Biochemist: The target is the bacterial sulfur reduction protein DsrE: MAKLVFISTHGPDDVERASLPWALATASLASGHEVHMYLQGPAVELLKKEDGAQGLHHEPFPALDELIELFLEAEGHLYGCAPCLQSRGLTQDDLLDGVKIVGGAAMVDQCLTADKVFTYA

The starting nanobody is: DVQLQASGGGSVQAGGSLRLSCVASQNLTSSFTLGWYRQVPGSQRERVALIFGGKLKYAGSVEGRFTISRDNAKNSIYLQMNNLKPEDSAVYYCRAISLMDYWGQGTQVTVSS

Structure prediction before any mutation:
Amino acid sequence: MAKLVFISTHGPDDVERASLPWALATASLASGHEVHMYLQGPAVELLKKEDGAQGLHHEPFPALDELIELFLEAEGHLYGCAPCLQSRGLTQDDLLDGVKIVGGAAMVDQCLTADKVFTYA
Amino acid sequence: DVQLQASGGGSVQAGGSLRLSCVASQNLTSSFTLGWYRQVPGSQRERVALIFGGKLKYAGSVEGRFTISRDNAKNSIYLQMNNLKPEDSAVYYCRAISLMDYWGQGTQVTVSS
């Protein structure tokens, strides 16, 4: 078992690129690893309860909302960039249950304690 | 590419049993999420059973009656369905997810009163 951190920056703006970190993160959870997903920029839109990931699907990957559901069901750790959410007018009440809103210091601490960090620009 | 072939469907009386099989064209490693789904015409498909991270998960309507399993030597996923009810009638699809989403062609299960 390893601790893996994923840093994703795409959401509705680029559904293919958005899907890549989620697909690999879900496979990592299936393999029994501890997975932390940190969303920045447009990626934070995927965290919304309503109109977040619904309808976003780039085949041959599973639909984004299904990947996120699987991630959470497997107890994946999900984080949203605080200034990214604030600039979009999003608060905790707008987000999926279990999302942690964090700043840069918390993200750096997660990366420093990870076995591997996967970044997706 | 992973190809999935589902089989084992058929007609059975209520209270009966069926065993569905799904054979993959390649080894299904631990990184795969494996499952069985079902669909009644006019409805969205629904998850019946899942193997994910070594855990087994079931829809509430089938828990205690259905068992999902895998046999790595045979590249196969199974669904043992006991005490079948008419509401279990559907097309059953096996699914394997790793990076990409793979579906079997479906097998019909019909349960009569």
């Amino acid at each position: 078992m390893a601790k893996l951190v994923f840093i994703s920056t795409h959401g509705p703006d680029d559904v293919e690129r958005a899907s890549l970190p989620w697909a690999l993160a879900t496979a990592s959870l299936a393999s029994g690893h501890e997975v932390h997903m940190y969303l920045q920029g447009p990626a934070v839109e995927l965290l919304k309860k309503e109109d977040g990931a619904q309808g976003l699907h780039h085949e041959p990957f599973p639909a984004l909302d299904e990947l996120i559901e699987l991630f959470l069901e497997a107890e994946g750790h999900l984080y949203g960039c605080a200034p990214c959410l604030q600039s979009r007018g999003l608060t905790q009440d707008d987000l999926l249950d279990g999302v942690k809103i964090v700043g840069g210091a918390a993200m750096v601490d997660q990366c420093l304690t990870a076995d591997k960090v996967f970044t997706y620009a | 590419d992973v190809q999935l072939q589902a089989s084992g469907g058929g007609s059975v009386q209520a209270g009966g049993s069926l065993r569905l099989s799904c054979v993959a064209s390649q080894n299904l490693t631990s990184s795969f999420t494996l499952g069985w789904y079902r669909q009644v015409p006019g409805s969205q498909r629904e998850r019946v059973a899942l193997i994910f991270g070594g855990k087994l998960k079931y829809a509430g309507s089938v828990e205690g009656r259905f068992t999902i399993s895998r046999d790595n030597a045979k590249n196969s996923i199974y669904l043992q369905m006991n005490n079948l009810k008419p509401e279990d009638s559907a097309v059953y699809y096996c699914r394997a997810i790793s990076l990409m989403d793979y579906w079997g062609q479906g097998t019909q299960v019909t349960v009569s009163s």

Structural biologist: All structures and binding outcomes here are computed predictions, not measurements.

Biochemist: Numbering each chain sequentially, the first design changes the binder's S to G at position 31 and M to A at position 100. What happens?

Structural biologist: Binder S31 grazes target A27, A30 and S31, while M100 rests against target P60 and F61. Predicted affinity is higher, making this the parent, the design that subsequent replacements build on. A100 keeps only P60, and binder Y37 gains a hydrogen bond to target E66. Smaller side chains may let the binder settle better.

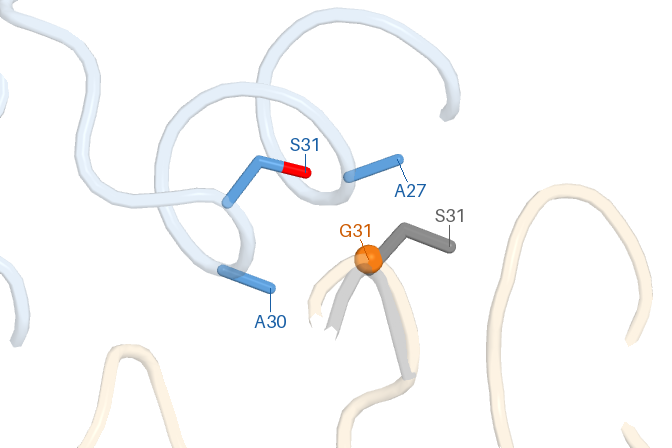
S to G at position 31, with the old side chain gray, the new orange, and target A27, A30 and S31 blue. Dashes in these pictures mark polar contacts in a single prediction; the description keeps to bonds found in a majority of the models.

Biochemist: What about K to F at position 57 and L to I at position 99?

Structural biologist: K57 brushes target E73, and L99 lies against target A23 and L24. Predicted affinity is essentially unchanged, so the parent stays. F57 still brushes E73, while I99 keeps both contacts and adds target F61, apparently a comparable hydrophobic fit.

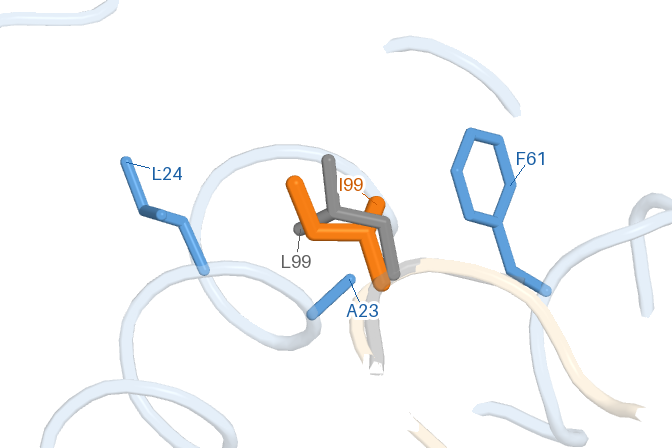
L to I at position 99, beside target A23, L24 and F61.

Biochemist: And T to N at position 33 with I to V at position 97?

Structural biologist: T33 just reaches target A30, and I97 sits on target P62. This design has much lower predicted affinity. N33 hydrogen-bonds to the backbone of target T26, but V97 trades P62 for target L70, and binder F52 loses target T26 and A30. Disturbed packing probably outweighs the new bond.

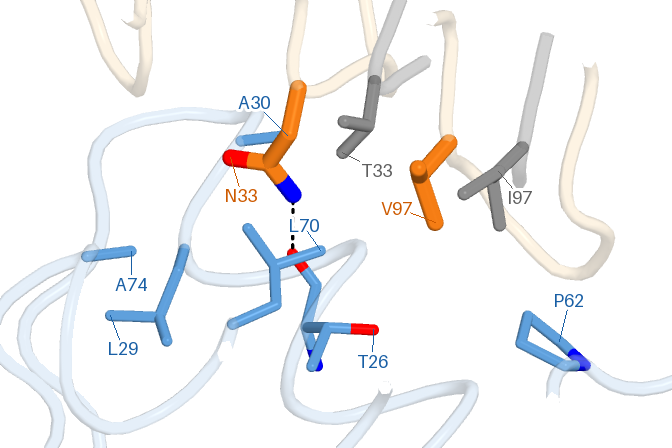
T to N at position 33 and I to V at position 97, near target T26, P62 and L70.

Biochemist: How about R to L at position 95 and L to E at position 99?

Structural biologist: R95 forms a salt bridge with target E66, while L99 covers target A23 and L24. Predicted affinity is far lower, and no reliable binding arrangement emerges. Removing a charge pair while bringing a carboxylate to a hydrophobic patch could explain that.

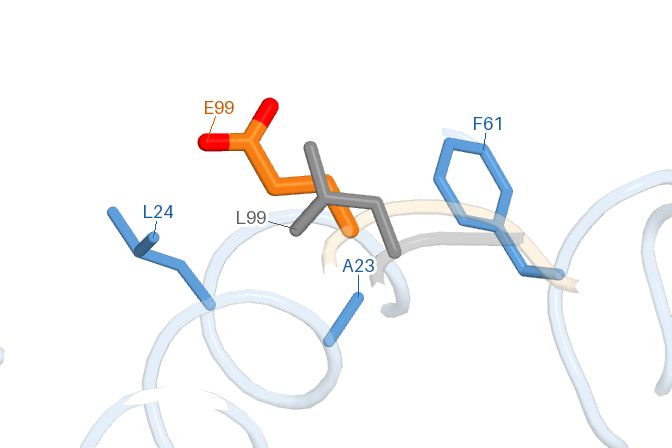
L to E at position 99, with target A23, L24 and F61.

Biochemist: What follows from A to L at position 100 and D to W at position 101?

Structural biologist: A100 touches target P60; D101 shares a backbone hydrogen bond with that proline and leans on target P62. Much lower affinity is predicted. The binder cannot be placed with confidence, perhaps because these bulky residues crowd the target loop.

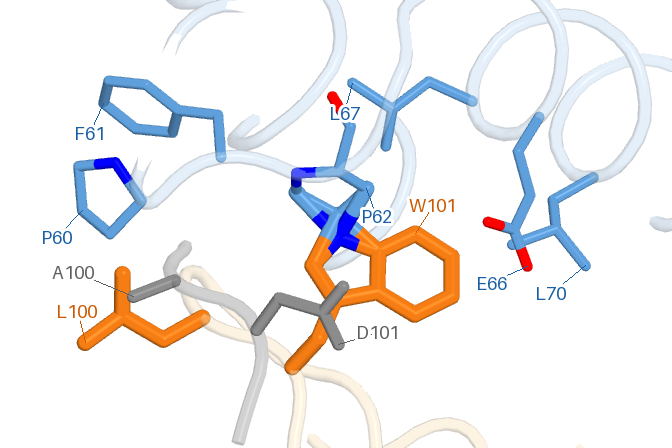
A to L at position 100 and D to W at position 101, with target P60, F61 and P62.

Biochemist: And F to D at position 52 with R to K at position 95?

Structural biologist: F52 spans target T26, L29, A30, L70 and A74, and R95 pairs with target E66. Predicted affinity is lower. K95 preserves the salt bridge, but D52 retains only L70 and A74 and approaches negatively charged target E73. Lost packing and repulsion are plausible costs.

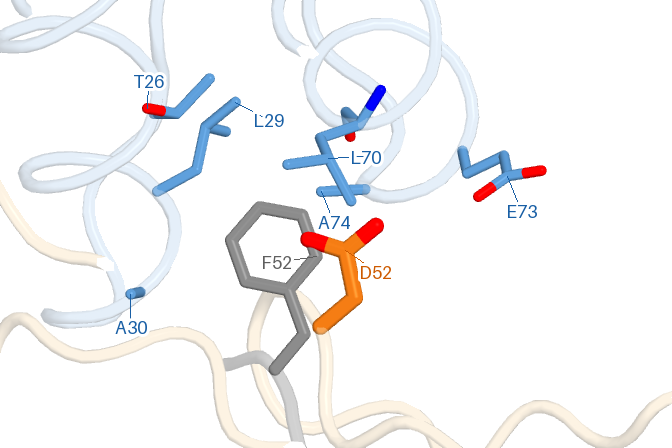
F to D at position 52, near target L70, E73 and A74.

Biochemist: What about I to V at position 97 and L to W at position 99?

Structural biologist: I97 meets target P62, and L99 meets target A23 and L24. The pair gives far lower predicted affinity. W99 adds target F61, but V97 hardly reaches P62, and binder F52 loses target T26 and L29. The altered loop may shift the binder.

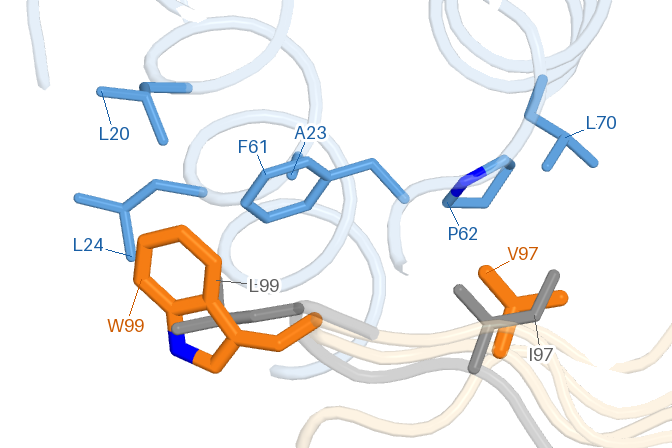
I to V at position 97 and L to W at position 99, near target L24, F61 and P62.

Biochemist: And S to N at position 30 with R to N at position 95?

Structural biologist: Binder S30 skims target S31, while R95 bridges to target E66. Predicted affinity ends up much lower. N30 remains marginal, and N95 makes no lasting contact. Losing the bridge likely matters, although binder R47 gains one with target E69.

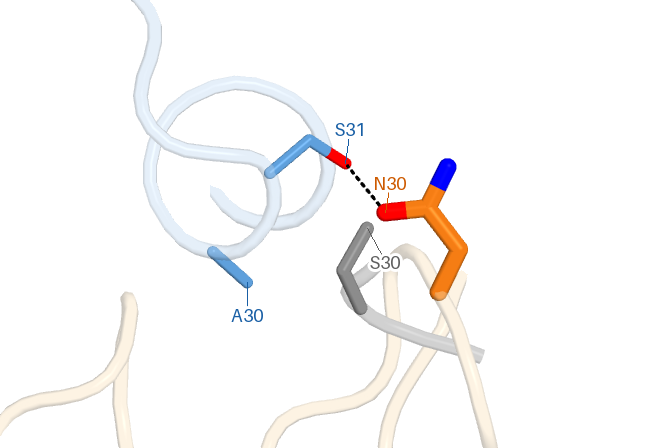
S to N at position 30, beside target A30 and S31.

Biochemist: How do S to P at position 30 and T to V at position 33 fare?

Structural biologist: S30 and T33 lightly touch target S31 and A30, respectively. With higher predicted affinity, this design becomes the parent. Both new residues make only faint contact, while binder K55 gains a salt bridge to target E75. Proline may stiffen the loop, and valine may suit its largely nonpolar surroundings.

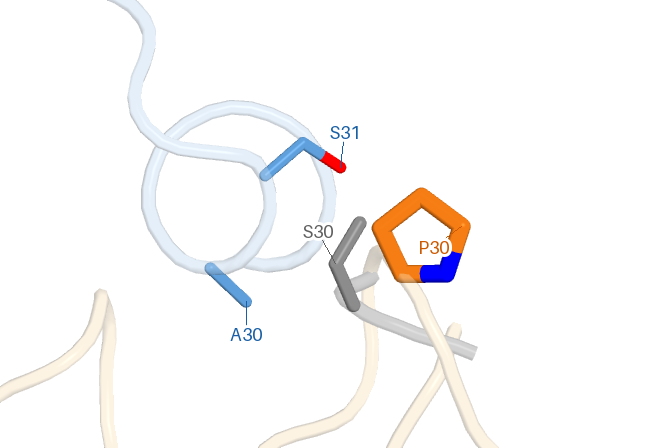
S to P at position 30, beside target A30 and S31.

Biochemist: What about L to N at position 50 and F to Y at position 52?

Structural biologist: L50 grazes target L70 and E73, and F52 covers the target patch around L29 and L70. Predicted affinity is lower. Yet those contacts persist, and Y52 adds a hydrogen bond to L70's backbone, so the contacts leave this result unexplained.

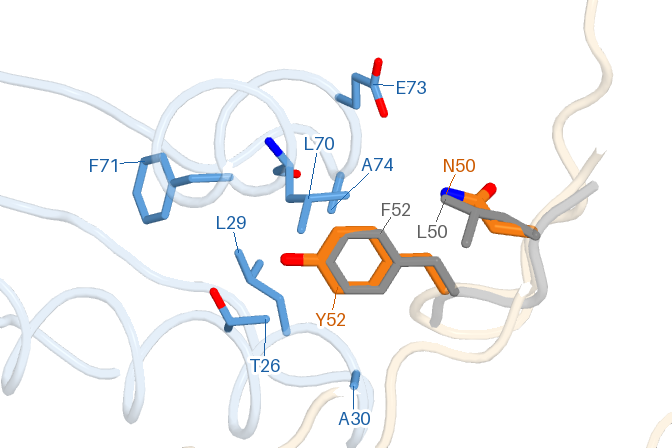
L to N at position 50 and F to Y at position 52, near target L29, L70 and E73.

Biochemist: And R to K at position 95 with I to L at position 97?

Structural biologist: R95 pairs with target E66, and I97 rests on target P62. These conservative replacements give much lower predicted affinity. Both contacts survive, though binder K55 loses its bridge to target E75. Exact side-chain shape may matter here.

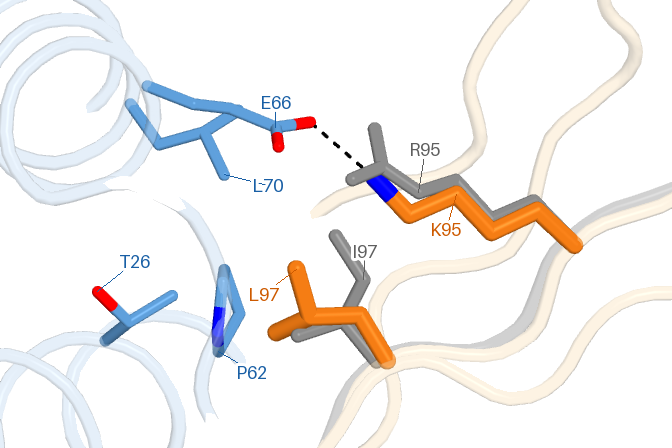
R to K at position 95 and I to L at position 97, near target P62 and E66.

Biochemist: What comes of G to K at position 31 and L to M at position 50?

Structural biologist: In this parent, G31's backbone hydrogen-bonds to target S31, and L50 brushes target L70 and E73. Lower affinity is predicted. M50 packs against L70, but K31 lacks the backbone bond, possibly because that geometry favors glycine.

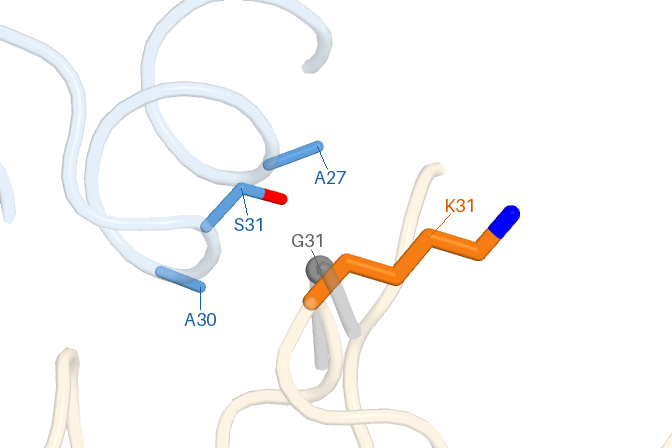
G to K at position 31, beside target A27, A30 and S31.

Biochemist: And R to Y at position 95 with I to F at position 97?

Structural biologist: R95 and I97 engage target E66 and P62, respectively. Predicted affinity is far lower. F97 additionally reaches target A23, T26 and L67, but Y95 gives up the salt bridge. Broader hydrophobic contact apparently cannot compensate.

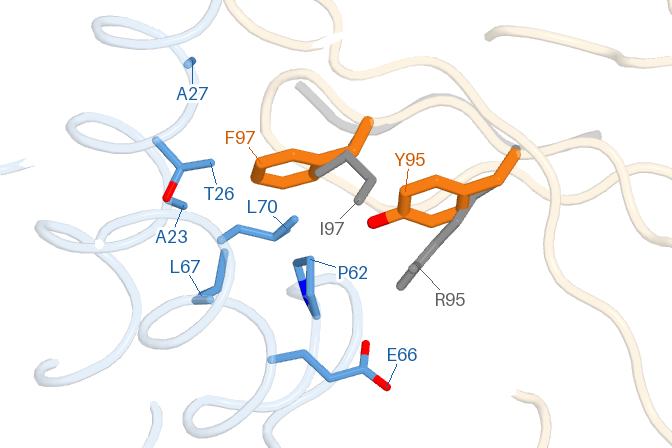
R to Y at position 95 and I to F at position 97, near target P62, E66 and L67.

Biochemist: How about G to Y at position 31 and L to V at position 99?

Structural biologist: G31 hydrogen-bonds to target S31, while L99 covers target A23 and L24. The result is much lower predicted affinity. Y31 has no stable partner, V99 moves to target F61, and binder F52 loses target L29 and L70, suggesting a displaced interface.

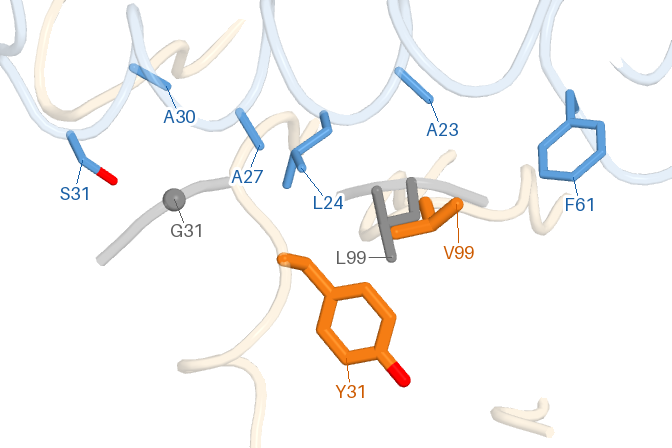
G to Y at position 31 and L to V at position 99, near target L24, S31 and F61.

Biochemist: And I to V at position 97 with L to P at position 99?

Structural biologist: I97 contacts target P62, and L99 contacts target A23 and L24. Predicted affinity is again far lower. V97 shifts to target L70 and P99 to target F61, while binder F52 loses much of its patch. Shorter side chains and proline's constrained backbone may reshape the loop.

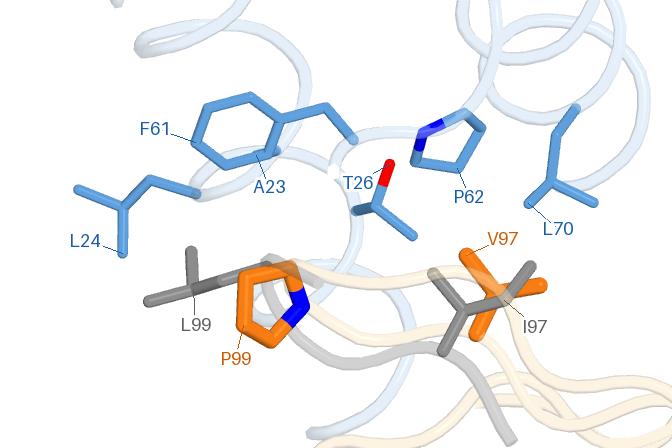
I to V at position 97 and L to P at position 99, near target F61, P62 and L70.

Biochemist: What about K to F at position 57 and S to F at position 98?

Structural biologist: Here K57 hydrogen-bonds to the backbone of target E73, and S98 just reaches target A27. Predicted affinity is higher, and both replacements enter the parent. F57 loses the bond, but F98 packs against A27. That added hydrophobic contact may help, though neither replacement is tested alone.

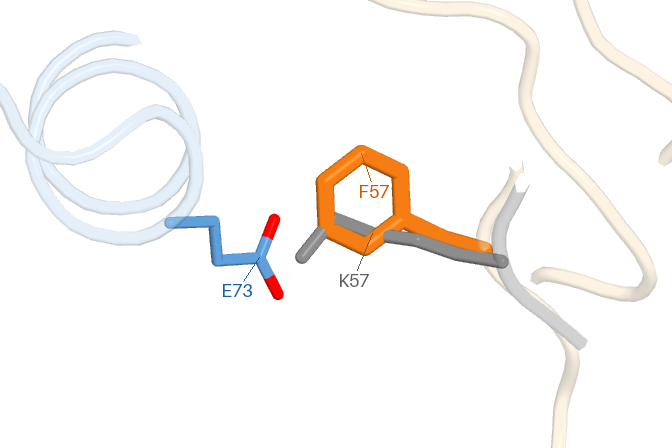
K to F at position 57, beside target E73.

Biochemist: And F to R at position 52 with G to F at position 54?

Structural biologist: F52 spans target T26, L29, A30, L70 and A74; G54 has no consistent contact. This design's predicted affinity is lower. R52 forms a salt bridge with target E73 but keeps only A30 and A74, and F54 finds no partner. The charge pair seems a poor exchange for aromatic packing.

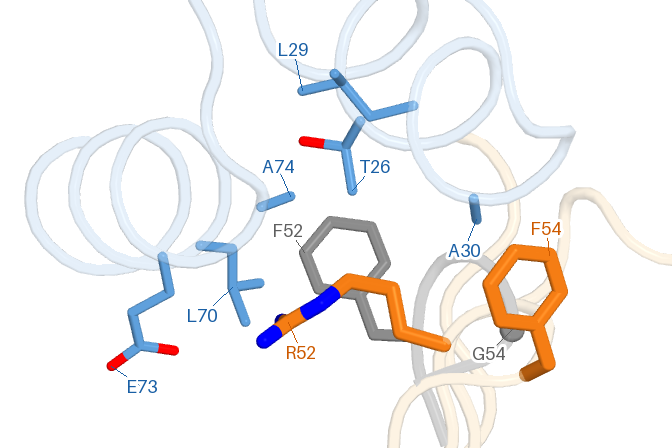
F to R at position 52 and G to F at position 54, with target A30, E73 and A74.

Biochemist: How about F to L at position 52 and R to Y at position 95?

Structural biologist: F52 covers that same patch, and R95 pairs with target E66. Predicted affinity comes out lower. L52 loses target T26 and L70, Y95 offers E66 a hydrogen bond without the charge, and binder F98 leaves target A27. Each loss could contribute.

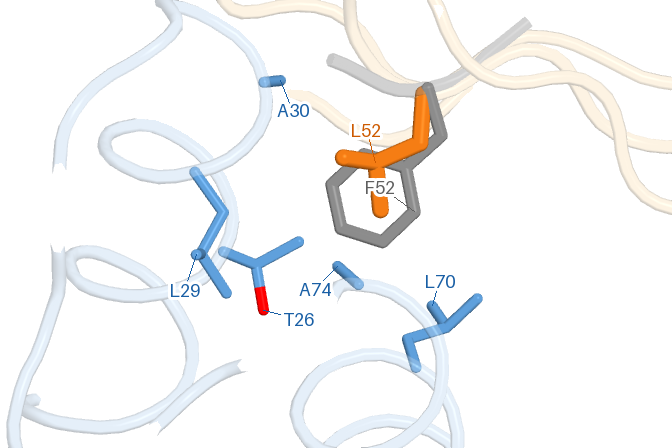
F to L at position 52, near target T26, L29, A30, L70 and A74.

Biochemist: Which design is best overall?

Structural biologist: The one carrying P30, G31, V33, F57, F98 and A100. Its interface is modelled with confidence, and its predicted affinity is much higher than the starting nanobody's: DVQLQASGGGSVQAGGSLRLSCVASQNLTPGFVLGWYRQVPGSQRERVALIFGGKLFYAGSVEGRFTISRDNAKNSIYLQMNNLKPEDSAVYYCRAIFLADYWGQGTQVTVSS

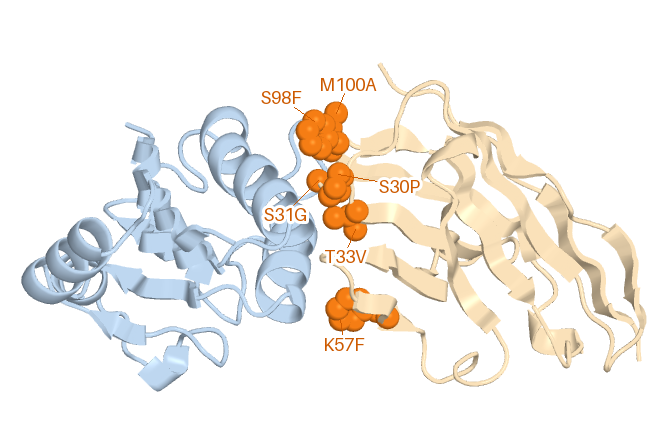
The final complex, with the target pale blue, the binder pale orange and side chains that differ from the start as orange spheres.

Biochemist: What does this target want from a binder?

Structural biologist: The predictions favor closely fitted hydrophobic residues: binder F52 across target T26, L29, A30, L70 and A74, I97 on target P62, F98 on target A27, and leucine or isoleucine at 99 against target A23 and L24. Around these, positively charged binder R95, R47 and K55 pair with target E66, E73 and E75, respectively. Small residues suit binder positions 31 and 100, and the backbones of G31 and D101 hydrogen-bond to target S31 and P60.

Because the replacements come in pairs, individual effects remain uncertain. Still, the predictions argue against replacing binder F52, R95 or I97, adding bulk at 31, 100 or 101, or giving 99 a charge or a different size. New contacts seldom appear to repay disturbing that core.